Target, part of human PHLDB1 (pleckstrin homology-like domain family B member 1): SKVCRGYLVKMGGKIKSWKKRWFVFDRLKRTLSYYVDKHETKLKGVIYFQAIEEVYYDHLRSAAKKRFFRFTMVTESPNPALTFCVKTHDRLYYMVAPSAEAMRIWMDVIVTGAE

Starting nanobody: EVQLVESGGGLVQPGGSLRLSCAASGFDFDLFWMSWVRQAPGKGLEWIGRIRSRGITNYNPSLKSLVTISRDNSKNTLYLQMNSLRAEDTATYYCARDIAFIQNPKTGETTWYMDVWGQGTTVTVSS

The predicted pose of the binder on its target:
Amino acid sequence: SKVCRGYLVKMGGKIKSWKKRWFVFDRLKRTLSYYVDKHETKLKGVIYFQAIEEVYYDHLRSAAKKRFFRFTMVTESPNPALTFCVKTHDRLYYMVAPSAEAMRIWMDVIVTGAE
Amino acid sequence: EVQLVESGGGLVQPGGSLRLSCAASGFDFDLFWMSWVRQAPGKGLEWIGRIRSRGITNYNPSLKSLVTISRDNSKNTLYLQMNSLRAEDTATYYCARDIAFIQNPKTGETTWYMDVWGQGTTVTVSS
């Protein structure tokens, strides 16, 4: 697919709380953008495909990699089993999918973009 | 307890076919990307291929013509179909759960992190 749209809950950048954001994956623009809502009138951020360094299952990877980093940097996810991470050079994004199917779709498309 | 158990290995004649199975338990199998990896005697690990949670497959280019990876999410089972087997395909075959995609932003090289592995099933291709 060239474009994928939907809501994900993500940890905020400045204010560390879980925010619902409208995400737009665009393969032609090579971006993963997020907006306040589905009207796409207020852009909150952009993740460029070339900046993506890691995509992983948060609950499993963080516990296996660096426990102290995970526990000191992030408030607990409202749904750890449906939380995945996208790491860029300068930021770690935590995203919670609304369902297992949504999680499968989003992780697949983001990795496809980053490859 | 998260477990992966491979089966279906054994002795097979050159030119033969074999289907390996990987039974998964203790986790939501259909959520995860899964890989097959093999290790020939005295050699390093060789990645065979990956199947994503939605069934999209990626293969090692050198093995693409010999193998097919599939999954049956209703049975929590991953499969590796191998055809036209040769002596060089003699190896221990492992299934593994992929939990991270990692890319070097400067070189573009990619790797995958596999957190759970099965104990392997041995395939011997011999007359």

The site on the target comprises a strand from E53 to Y57, a helix running through R104, D108 and V111, and nearby residues including F49, I52, H59, L60 and E115. Every structure and binding outcome described here comes from computation, with nothing measured. Numbering is sequential along each chain rather than by an antibody scheme. All mutations are in the binder, and each mutant is compared with the best design so far, called the parent sequence.

What does D30→E/F32→H/W112→V do? It alters two CDR1 residues and one in CDR3, whose partners are unknown because the starting nanobody cannot be placed reliably on the target. The mutant comes out behind in the prediction. Its placement is uncertain too, so no contacts explain the result.

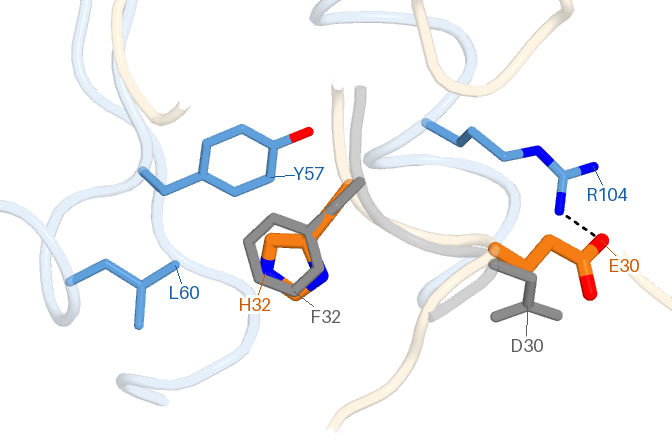
F32→H and D30→E near target Y57, L60 and R104, with old side chains gray, new ones orange and target residues blue. Each close-up shows one of several predicted models, with close polar atoms joined by dashes; the text follows the consensus of the predictions, so the two can differ.

How does D30→Q/R97→I/F101→Y fare? It removes a charge each from CDR1 and CDR3 and adds a hydroxyl to a CDR3 ring, again at positions without known partners. The prediction puts it behind the parent sequence. With no settled binding mode, the cause stays open.

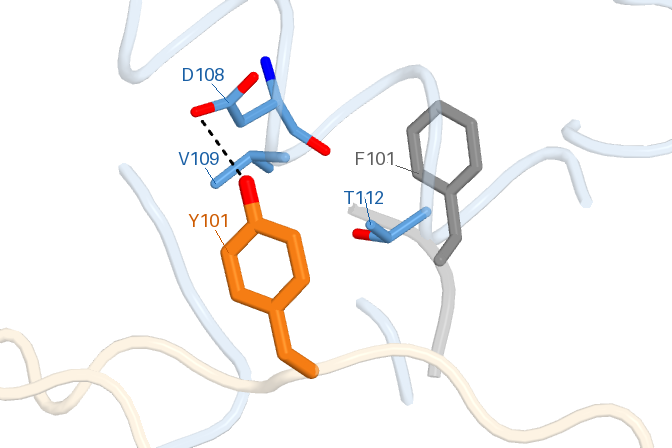
F101→Y with target D108, V109 and T112, the old binder overlaid on the new pose.

What about I99→V/Q103→Y, both in CDR3? One shortens a hydrophobic side chain and the other trades an amide for a ring; neither original residue has dependable contacts. This mutant also comes out behind in the prediction, without a structure firm enough to say why.

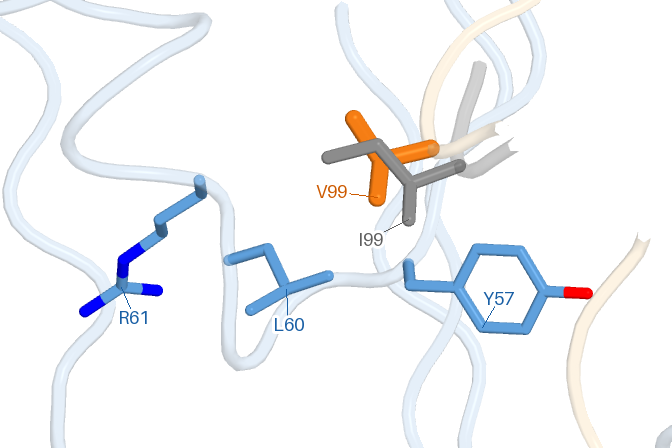
I99→V with target Y57, L60 and R61.

What happens with F32→Y/R52→T/A100→K, one mutation in each CDR? The parent sequence is still the starting one, with no contacts to assign. The mutant comes out far ahead in the prediction and becomes the parent sequence. Binder Y32 now lies against target Y57 and L60 and hydrogen-bonds to target H59. Binder T52 touches and hydrogen-bonds to target D108, while binder K100 forms a salt bridge with target E54 and rests on target Y56. The added hydroxyl, the smaller residue beside the helix and the complementary charge could all help, but none can be credited separately.

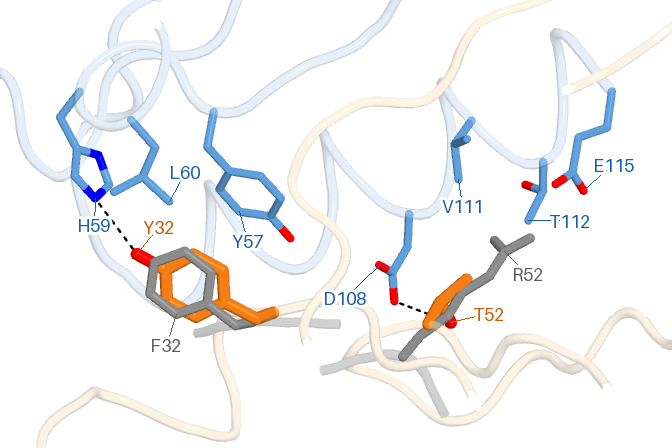
R52→T and F32→Y with target residues including Y57, H59, L60 and D108.

How does S53→N in CDR2 compare? The serine sits against target R104 and hydrogen-bonds to target D108 through both backbone and side chain. The mutant falls far behind in the prediction and can no longer be placed reliably. Asparagine's amide may be unable to reproduce the hydroxyl's geometry beside the target's carboxylate.

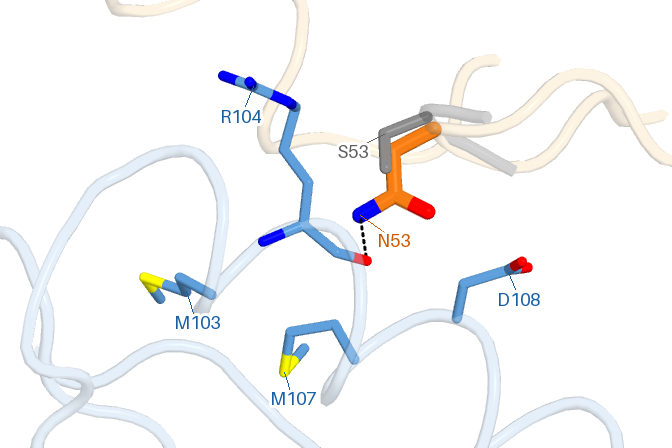
S53→N with target M103, R104, M107 and D108.

What follows from K100→A/F101→G in CDR3? Binder K100 pairs with target E54 and touches target Y56. Binder F101 makes a backbone-to-backbone hydrogen bond with target V55 and nestles among target V55, V111 and E115. In the prediction this mutant comes out far behind, with no clear binding mode. Losing the charge, losing the ring or loosening the loop with glycine could each contribute.

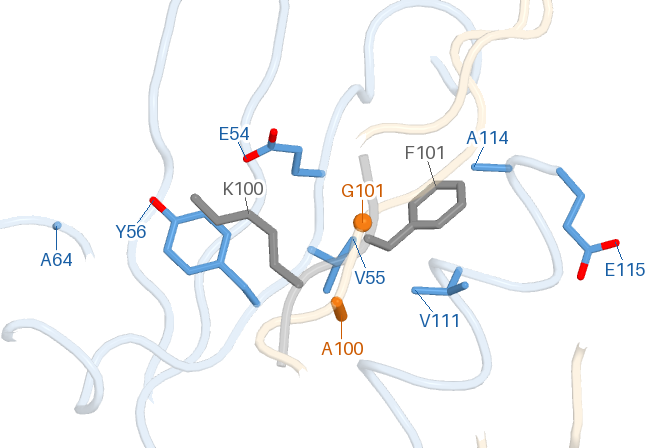
F101→G and K100→A with target residues including E54, V55, Y56 and V111.

Where does L31→R/F101→I land? Binder L31, in CDR1, touches target Y57 and M103 and hydrogen-bonds to the former through its backbone, while binder F101 spans the target's strand and helix. The mutant lands far behind in the prediction, and its position is unresolved. Arginine may suit a hydrophobic patch poorly, or isoleucine may fail to fill the ring's space; the pair does not distinguish these.

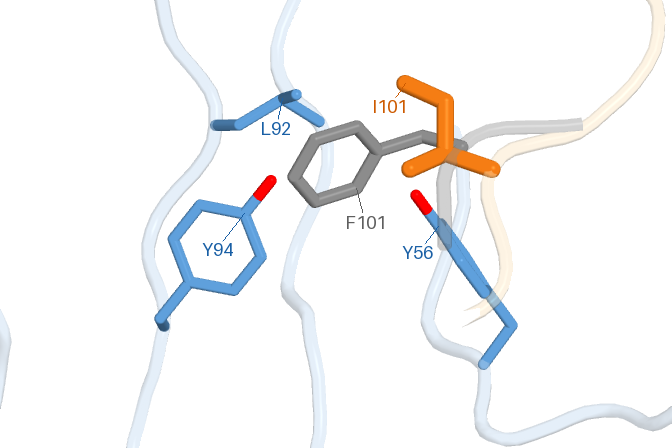
F101→I with target Y56, L92 and Y94, the old binder overlaid on the new pose.

What is the effect of S53→Q/I102→N? Binder S53 engages target R104 and D108, and binder I102, in CDR3, leans on target E54. The mutant probably comes out behind in the prediction, so the parent sequence stays. Binder Q53 still touches target R104 but hydrogen-bonds to target Y57 instead of D108. Binder N102 bonds to target E54 and the backbone of target E53. Elsewhere, binder I99 reaches target A63 and A64, binder Y32 loses its bond to target H59, and binder W33 trades its bond to target D108 for one to the backbone of target M107. The losses around target D108 may outweigh the gains.

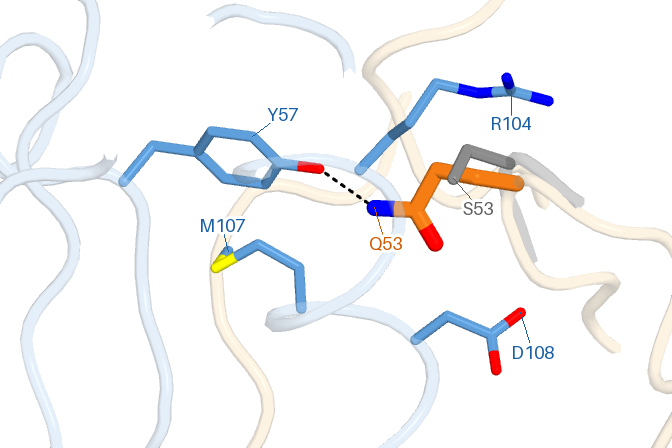
S53→Q with target Y57, R104, M107 and D108.

And S53→T/I56→S, both in CDR2? The original serine bonds to target D108, and the isoleucine rests on target T112. This mutant comes out ahead in the prediction, and both mutations are carried forward. Binder T53 retains the serine's contacts and also fits against target D108, while binder S56 only grazes target T112. Threonine plausibly helps by keeping the hydroxyl and adding a methyl group, though its share of the gain is not isolated.

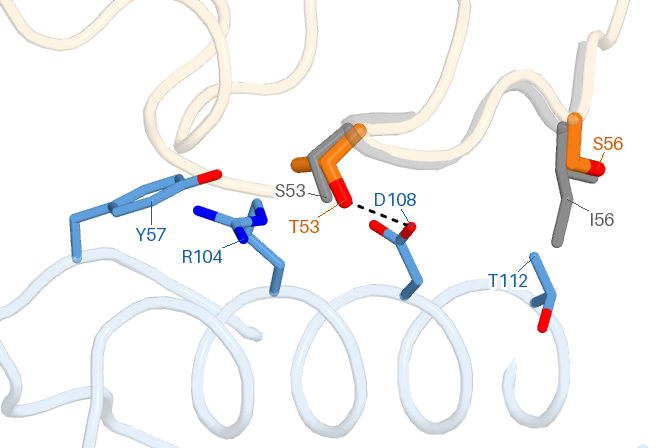
S53→T and I56→S with target Y57, R104, D108 and T112.

What does Q103→Y do on its own? This CDR3 glutamine hydrogen-bonds to the backbone of target I52 and A114, and its own backbone pairs with that of target E53. The prediction places the mutant far behind, with no dependable arrangement of the complex. A rigid, bulky ring probably cannot reach those backbone groups as a slender side chain does.

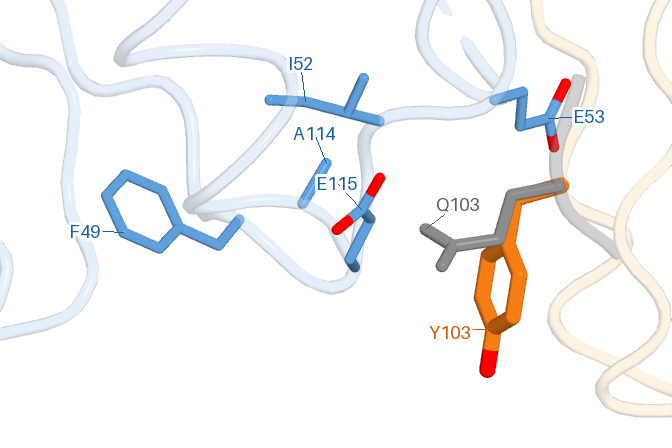
Q103→Y with target F49, I52, E53, A114 and E115.

How does K100→Y turn out? The lysine forms a salt bridge with target E54 and lies along target Y56. The mutant comes out far behind in the prediction. Yet the tyrosine hydrogen-bonds to target E54 and K65 and touches target Y56 and A64, and binder Y113 gains contacts with target A63 and A64. The likely lesson is that extra neutral contacts do not replace the charge pair here.

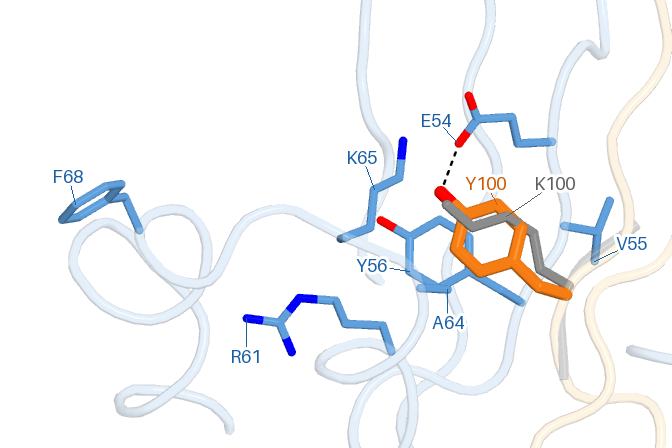
K100→Y with target residues including E54, Y56, A64 and K65.

What comes of Q103→K? The glutamine being replaced links the backbones of target I52, E53 and A114. The mutant comes out far ahead in the prediction and becomes the parent sequence. Binder K103 keeps those bonds and adds one to the backbone of target F49, while binder F101 gains contact with target A114. Lysine's long, flexible chain and positive tip appear well suited to a cluster of backbone carbonyl oxygens.

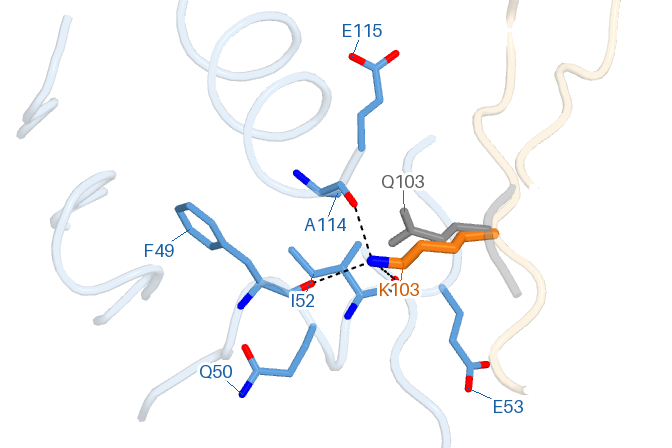
Q103→K with target F49, Q50, I52, E53, A114 and E115.

How does F101→N/P105→Y in CDR3 compare? Binder F101 now touches target V55, V111, A114 and E115, and binder P105 rests on target E53. The mutant trails far behind in the prediction and has no trustworthy placement. A polar amide in a largely hydrophobic recess may be responsible, as may the loss of proline's rigidity.

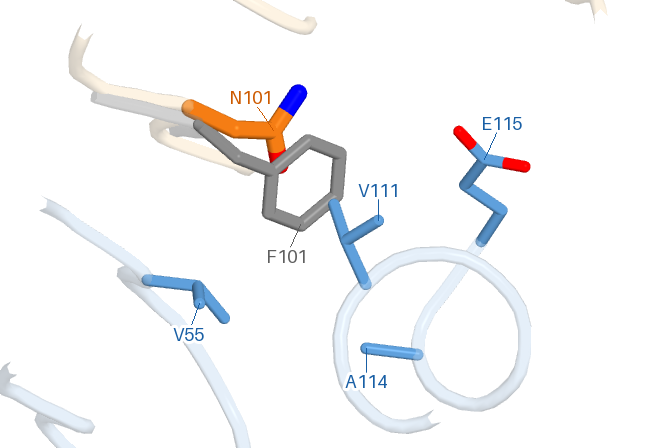
F101→N with target V55, V111, A114 and E115.

What results from L31→K/W33→K/K100→R? Binder L31 touches target M103, and binder K100 pairs with target E54. Binder W33, in CDR1, sits among target V55, Y57, M107 and V111 and hydrogen-bonds to target Y57 and D108. This mutant comes out far behind in the prediction, its binding mode undefined. Putting charges on hydrophobic surface is a plausible cause, although the arginine's effect cannot be separated out.

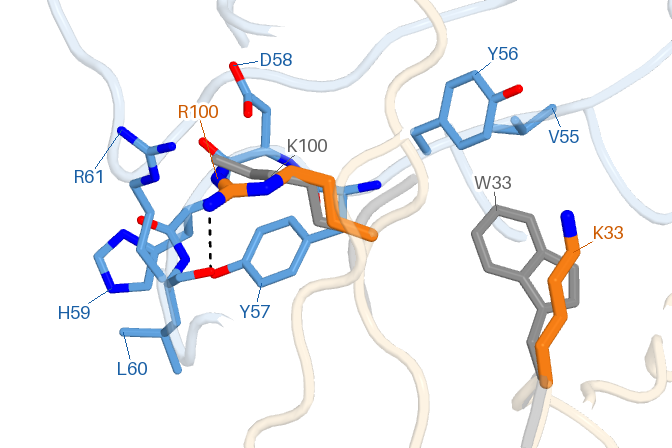
K100→R and W33→K with target V55 through R61, the old binder overlaid on the new pose.

The best design overall carries F32→Y/R52→T/S53→T/I56→S/A100→K/Q103→K. It comes out far ahead of the start in the prediction, with a confidently modelled interface.

Its sequence: EVQLVESGGGLVQPGGSLRLSCAASGFDFDLYWMSWVRQAPGKGLEWIGRITTRGSTNYNPSLKSLVTISRDNSKNTLYLQMNSLRAEDTATYYCARDIKFIKNPKTGETTWYMDVWGQGTTVTVSS

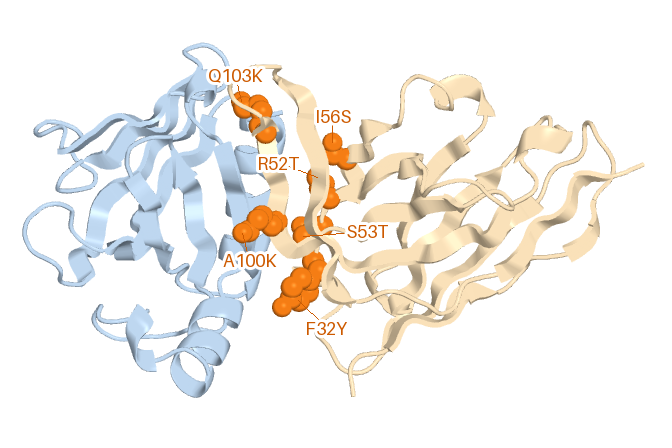
The whole final complex, with the target pale blue, the binder pale orange and side chains that differ from the start as orange spheres.

The predictions favor a binder that engages the target's strand and helix together. In CDR3, binder residues 99, 101 and 103 pair backbone to backbone with target Y57, V55 and E53. The preferred side chains along this stretch are lysine at 100 for target E54, phenylalanine at 101 for the surface around target V55 and V111, and lysine at 103 for the backbone of target F49, I52 and A114.

In CDR1, the favored design has leucine at 31, tyrosine at 32 and tryptophan at 33, covering target Y57, H59, M103 and M107. In CDR2, it sets small hydroxyl-bearing residues at 52 and 53 beside target D108, while binder R54 and R50 form salt bridges with target D108 and E115, respectively.

The predictions disfavor tyrosine at binder positions 100 and 103, and asparagine, perhaps also glutamine, at 53. On the weaker evidence of combined mutations, they also argue against positive charges at binder positions 31 and 33 and against removing the ring at 101.